Minibinder design against a Caulobacter DUF1579 protein

The target is a DUF1579 domain-containing protein from an unclassified Caulobacter. Its site is a face of beta strands and the loops around them.

Target sequence: MSHAPSTAAALTGVWNGRYSYDGPYAPGDFVAVLFETGGHVGGTTHEPDWTGTTADRLLYATLEGARQGCDVRFAKTYDGSGGQTHTVRYQGELSPCGTEIEGAWAVPGVCTGRFLMIRPAGKAVAVEREAVEAV

Starting minibinder, 70 residues: DIYFESLEDLLDHDDFEYFKEEVLSDGETAYYFRVKQIKGMIFISILDKKRNIMKQELYLNDRLLYEREF

Backbone model:
Amino acid sequence: MSHAPSTAAALTGVWNGRYSYDGPYAPGDFVAVLFETGGHVGGTTHEPDWTGTTADRLLYATLEGARQGCDVRFAKTYDGSGGQTHTVRYQGELSPCGTEIEGAWAVPGVCTGRFLMIRPAGKAVAVEREAVEAV
Amino acid sequence: DIYFESLEDLLDHDDFEYFKEEVLSDGETAYYFRVKQIKGMIFISILDKKRNIMKQELYLNDRLLYEREF
């Protein structure tokens, strides 16, 4: 029997991510470094430069979003690296162990897909799901 | 205060290594963390004298990647 730690900063840390398309495109990998304060989630991602414009470049994006219980939502906006400035909307669910976020992404009117973000179990903060009581 | 609790979470977090603090003007203090998995990545949390977070910055080498003012 143990008490769970606070969930106030459940998403803070380094995450390994992968996204796939609802189409015939190759999946991509990224790393996210997240900082959660008061339910607000900010941070950065980086990924290999898939534009092919320079061999040594990474693509960088900022993340801005929020977590409420297990519900996680981000806007990921590329910072101009590789000529990319668009925003991708992510909406997913944090696993009970706090080690996985899985869900859907969309570029409105353009494309959609799925994503998974993971981190090792020893780095996760235990997350209690927010219960909605049905009377 | 939830902002002070956020600093404590970083101090105990396996992904971050605290390595420096710097006293700034007016009793403000900058706390520096290496992001262990990413060489050259440094997170900086700046607190006022009442221990409220004023600003957070994330650098990769000399490039500012993320910034939030509180």
């Amino acid at each position: 029997m143990s008490h769970a730690p606070s969930t106030a900063a459940a998403l803070t840390g380094v995450w390994n991510g992968r996204y796939s398309y609802d189409g015939p495109y190759a999946p991509g990998d990224f790393v996210a470094v997240l900082f959660e304060t008061g339910g607000h989630v900010g941070g950065t991602t980086h990924e290999p430069d898939w534009t092919g414009t320079t061999a040594d470049r990474l693509l960088y994006a900022t993340l801005e979003g929020a977590r409420q219980g297990c519900d996680v939502r981000f806007a990921k906006t590329y910072d101009g690296s590789g000529g990319q400035t668009h925003t991708v909307r992510y909406q997913g669910e944090l696993s009970p162990c706090g080690t996985e976020i899985e869900g859907a992404w969309a570029v409105p009117g353009v494309c959609t897909g799925r994503f998974l973000m993971i981190r090792p179990a020893g780095k996760a903060v235990a997350v209690e799901r927010e219960a909605v009581e049905a009377v | 205060d939830i902002y002070f609790e956020s600093l404590e979470d970083l101090l105990d977090h396996d992904d971050f290594e605290y390595f420096k603090e710097e006293v700034l003007s007016d009793g403000e203090t900058a706390y520096y963390f290496r992001v262990k998995q990413i060489k050259g990545m440094i997170f900086i949390s700046i607190l006022d004298k009442k221990r409220n977070i004023m600003k957070q910055e994330l650098y990769l080498n000399d490039r500012l990647l993320y910034e939030r003012e509180f």

The starting binder lays its strands across target Val33, Phe35, Gly42, Gly43, Thr44 and Tyr60, while its loops reach target Thr12, Val14, Thr37 and His46. All structures and effects on binding here are computational predictions, not measurements.

Step 1. Predicted affinity for K55R/Y66W: no real departure from the starting design. Binder position 55 makes no steady contact as lysine or arginine. Binder Trp66 covers target Gly42 and Gly43 as the tyrosine does, and adds packing on target Phe35 and a hydrogen bond to Glu64. The extra contacts bring no evident gain, so the starting design stays.

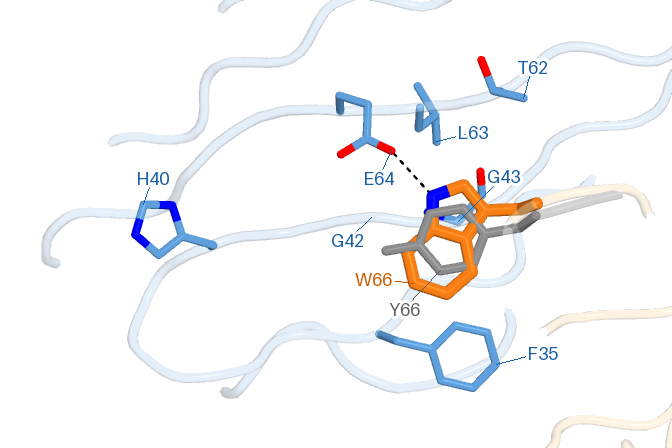
Y66W, with the old side chain in gray, the new one in orange, and target residues including Phe35, Gly42, Gly43 and Glu64 in blue. Throughout, dashed lines are the polar contacts of just the one model drawn; only those that persist from model to model count as bonds in the text.

Step 2. The predicted call on H13P/F43Y/L58I/L65F is that it greatly reduces binding. Binder Pro13 gives up the histidine's hydrogen bond to the backbone of target Thr12, and nearby binder Asp15 loses its bond to target Val14. Binder Tyr43 and Ile58 still meet target Phe35, and binder Phe65 spreads onto target Ala61, Thr62 and Asp79. A disturbed loop may be to blame, though no change is tested alone. The set is dropped.

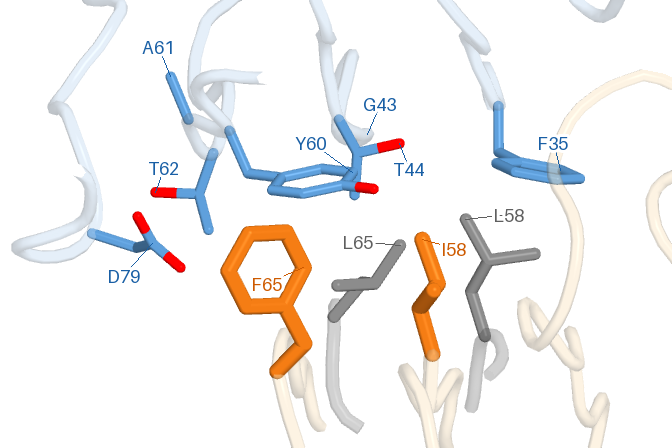
L65F and L58I beside target Phe35, Thr44, Tyr60 and Asp79.

Step 3. With L58I alone, the predicted affinity of the binder for the target rises. Binder residue 58 keeps its packing on target Phe35 and Thr44 but leaves Val33, so added contact is not the explanation. Beta-branched isoleucine generally suits strands and may steady this one. The loss in step 2 therefore probably involves the other changes. This becomes the best design so far.

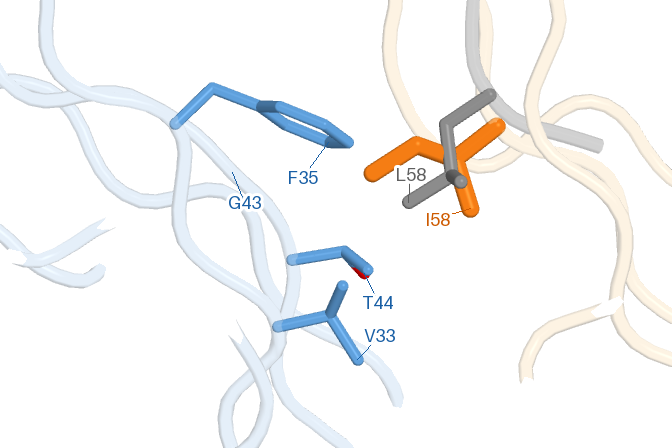
L58I among target Val33, Phe35, Gly43 and Thr44.

Step 4. Given E5P, the variant is expected to fall far short of the best design so far in binding. In its binder loop, Glu5 hydrogen-bonds to target Thr12 and, through its backbone, to target Thr37. Proline makes neither bond and rests on target Phe35, while the binder shifts and its Tyr66 leaves the target glycines. Proline's rigid ring and missing amide hydrogen plausibly disrupt the loop. Glu5 stays.

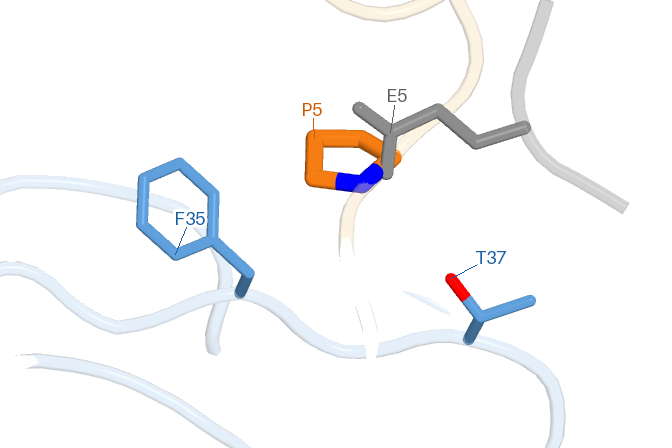
E5P near target Phe35 and Thr37, with the old binder laid onto the new pose.

Step 5. For the F4Y/I53V/I58L/Y66W variant, the computed strength of binding shrinks. Binder residue 4 loses its contact with target Gly38, and binder residue 53 has no steady contact either way. Binder Leu58 regains target Val33, while binder Trp66 trades packing on target Thr62 and Glu64 for Phe35. Undoing step 3 is a likely contributor, and nothing is kept.

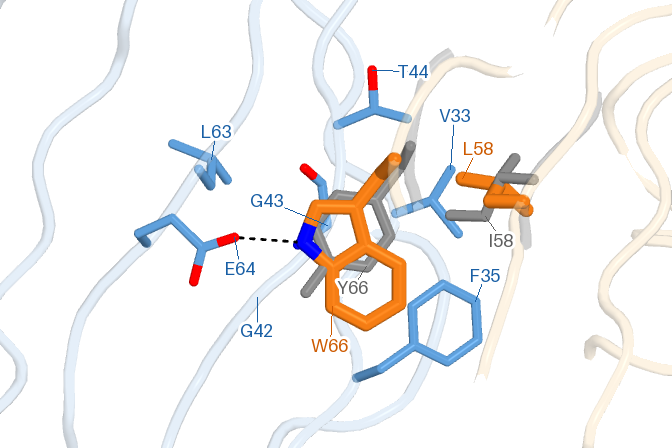
Y66W and I58L against target Val33, Phe35, Gly42, Gly43, Thr44 and Glu64.

Step 6. Predicted affinity for Y3E/M41N/Q56A/F70L: a steep decline from the best design so far. Binder Tyr3 lies against target Ala10 and Glu36 and pairs backbones with target Gly38; glutamate keeps none of this. Binder Asn41 loses the methionine's contact with target Val33, while binder Ala56 and Leu70 retain their partners. Replacing two packing residues with polar ones is a plausible cause, and the variant is set aside.

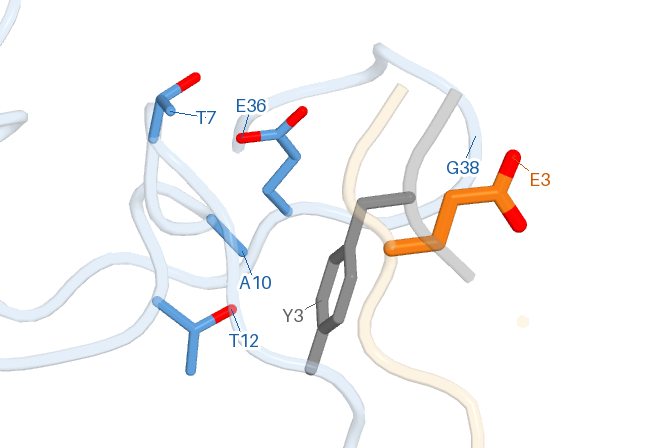
Y3E beside target Ala10, Glu36 and Gly38.

Step 7. The prediction for I2F/Y3W/Y66H/R68W is reduced binding. The binder shifts, and its residues 2 and 3 leave target Gly38, with Trp3 moving to target His40, Val41 and Glu64. Binder His66 retains only target Thr62, and binder Trp68 exchanges the arginine's hydrogen bond to target His40 for packing on Phe35 and Gly43. The new aromatic contacts apparently do not repay those lost, and none of the changes is kept.

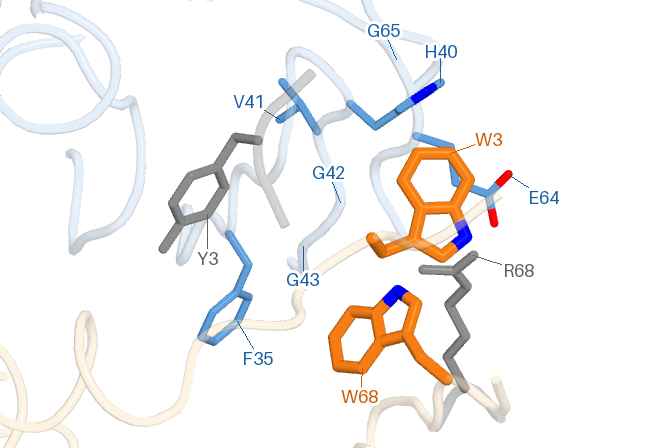
Y3W and R68W near target Phe35, His40, Val41 and Glu64, with the old binder laid onto the new pose.

Step 8. With F4Q/I38T/Q56L/Y66W, modelled affinity rises. Binder Gln4 forms a hydrogen bond to target Thr37, and binder Thr38 adds one to target His46 while preserving the isoleucine's packing. Binder Leu56 stays on target Phe35, joined by binder Trp66, whose flat ring also covers the space above target Gly42 and Gly43. Elsewhere, binder Gln37 bonds to target Asn16, and binder Arg68 forms a salt bridge with target Glu64. The credit cannot be divided, and all four changes carry forward.

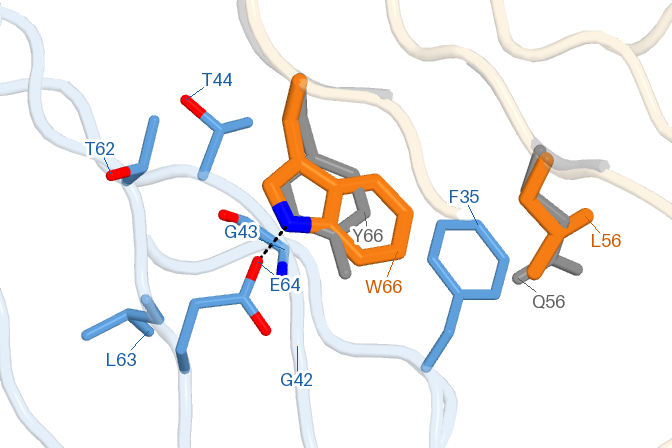
Y66W and Q56L over target Phe35, Gly42, Gly43, Thr62 and Glu64.

Step 9. Given H13R/L65A, the variant is expected to bind less well than the best design so far. Binder Arg13 reproduces the histidine's contacts with target Thr12. Binder Ala65 loses the leucine's packing on target Thr44 and Tyr60 and only grazes Thr62, and the salt bridge from binder Arg63 to target Asp79 disappears. Lost bulk at position 65 seems the likelier cause. Both changes are dropped.

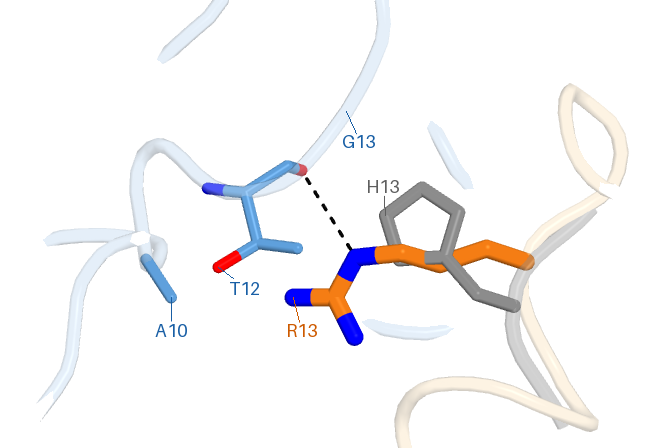
H13R beside target Ala10, Thr12 and Gly13.

Step 10. For Y3V/D15H/Q37M/R68K, predicted binding strength shrinks sharply. Binder Val3 keeps the backbone bond to target Gly38 but not the tyrosine's packing. Binder His15 still bonds to target Val14, whereas binder Met37 loses the bond to target Asn16. Binder Lys68 holds neither target His40 nor Glu64, suggesting that charge alone does not replace arginine. Any of these losses may matter, and the variant is discarded.

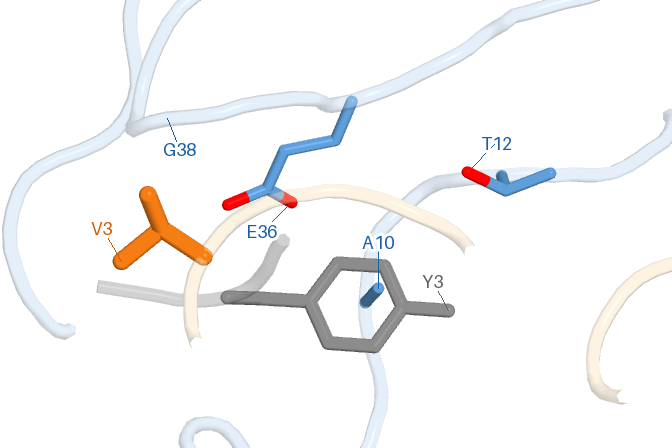
Y3V beside target Ala10, Thr12, Glu36 and Gly38.

Step 11. Computed affinity for L56F/R63E/W66M/F70W: a large decline. Binder Glu63 loses the arginine's packing on target Tyr60 and its salt bridge to Asp79, whose negative charge it now shares. Binder Met66 still covers the target glycines but gives up target Phe35 and the bond to Glu64. Binder Phe56 and Trp70 both touch target Phe35, apparently without making up the difference. The step 8 design stands.

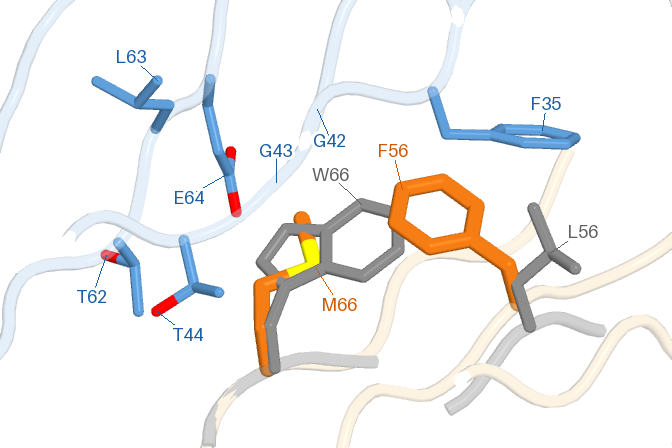
W66M and L56F against target Phe35, Gly42, Gly43, Thr62 and Glu64.

Step 12. The predicted call on F43L/I58E is much weaker binding. Binder Leu43 stays on target Phe35. Binder Glu58 leaves target Phe35 and Gly43, touches Val33 and hydrogen-bonds to Thr44. Burying a carboxylate in this largely nonpolar patch probably costs more than the bond returns, although the smaller residue 43 may contribute. Neither change is kept.

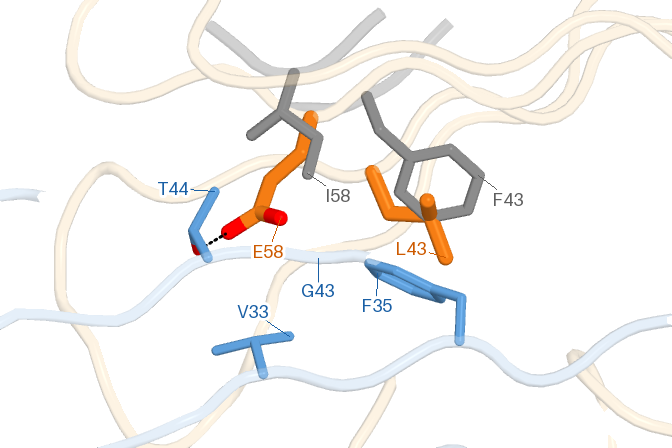
I58E and F43L among target Val33, Phe35, Gly43 and Thr44.

Step 13. With Y3N, predicted affinity falls. Binder Asn3 merely brushes target Thr37, losing the tyrosine's hold on target Ala10, Glu36 and Gly38. Its neighbors let go too: binder Ile2 leaves target Gly38, and binder Gln4 and Glu5 lose their bonds to target Thr37. This lone change suggests that the tyrosine positions the whole N-terminal segment. Tyr3 stays.

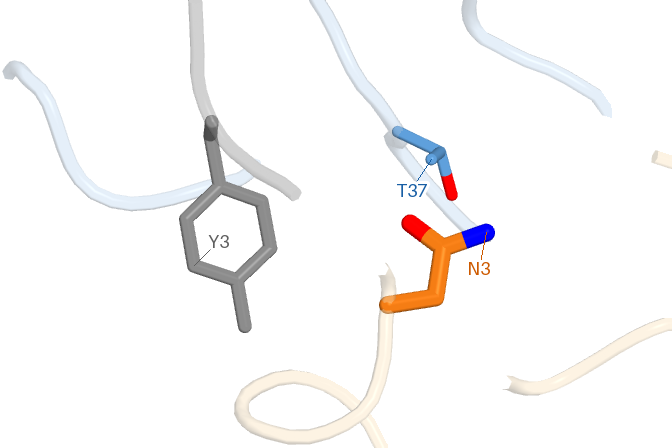
Y3N near target Thr37, with the old binder laid onto the new pose.

Step 14. Given D15K/F16M, binding is expected to fall far below that of the best design so far. Beforehand, binder Asp15 bonds to the backbone of target Val14, and binder Phe16 sits against target Thr12, Gly13 and Phe35. The variant cannot be placed reliably on the target, so its contacts cannot show whether the reversed charge or the lost ring matters more. It is dropped.

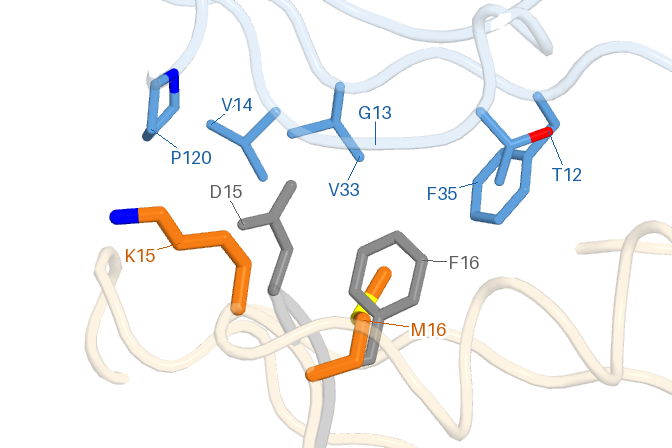
F16M and D15K near target Thr12, Gly13, Val14 and Phe35, with the variant laid onto the earlier design's pose.

Step 15. For the L56R/L60M variant, the modelled strength of binding grows. Binder Arg56 remains on target Phe35, and binder Met60 on target Tyr60. Elsewhere, binder Met41 gains target His46 and binder Trp66 bonds to the backbone of target Leu63, while binder Gln4 and Glu5 lose bonds to target Thr37 and Thr12, respectively. Arginine and methionine both pair well with aromatic rings, but the contacts do not settle the cause. Both changes are kept.

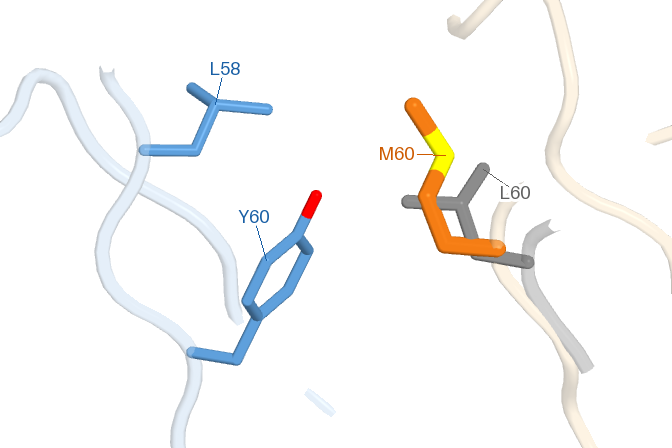
L60M beside target Leu58 and Tyr60.

Step 16. Predicted affinity for I2T/F16W/R56D/R68E: a decline from the best design so far. Binder Thr2 and Asp56 keep their partners, but binder Trp16 trades target Phe35 for Val14. Binder Glu68 bonds to target His40 without packing against it. Binder Leu10 also leaves target Phe35, and binder Glu5 loses its backbone bond to target Thr37. Thinner coverage of Phe35 is one possible cause, and the set is not kept.

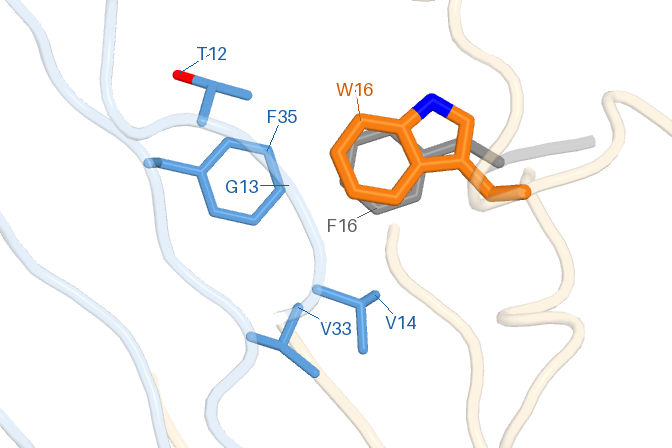
F16W among target Thr12, Gly13, Val14 and Phe35.

The best design overall comes from step 15. It carries F4Q/I38T/Q56R/L58I/L60M/Y66W and is predicted to bind far better than the start.

Final sequence: DIYQESLEDLLDHDDFEYFKEEVLSDGETAYYFRVKQTKGMIFISILDKKRNIMKREIYMNDRLLWEREF

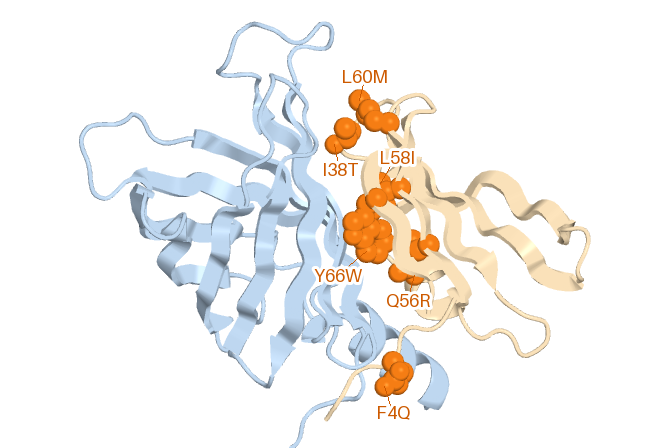
The final complex, with the target in pale blue, the binder in pale orange, and side chains that differ from the start as orange spheres.

The predictions favor a binder that surrounds target Phe35, here with binder Leu10, Phe16, Phe43, Arg56 and Ile58. Isoleucine over leucine at position 58 is the only gain traced to a single change. Over target Gly42 and Gly43, the favored designs place a large aromatic residue at binder position 66, though tryptophan is not shown to beat tyrosine on its own. Against target Tyr60 they place sizeable nonpolar side chains, binder Met60 and Leu65.

At the rim, the predictions favor binder Tyr3 and Glu5, whose backbones bond to target Gly38 and Thr37, respectively. With less direct support, they favor hydrogen bonds from binder His13, Asp15, Gln37, Thr38 and Arg68, and a positive binder Arg63 opposite target Asp79. They disfavor proline at binder position 5 and asparagine at 3. Judging from combined changes, they also argue against a carboxylate at binder position 58, a small residue at 65, and reversed charges at 15, 63 or 68.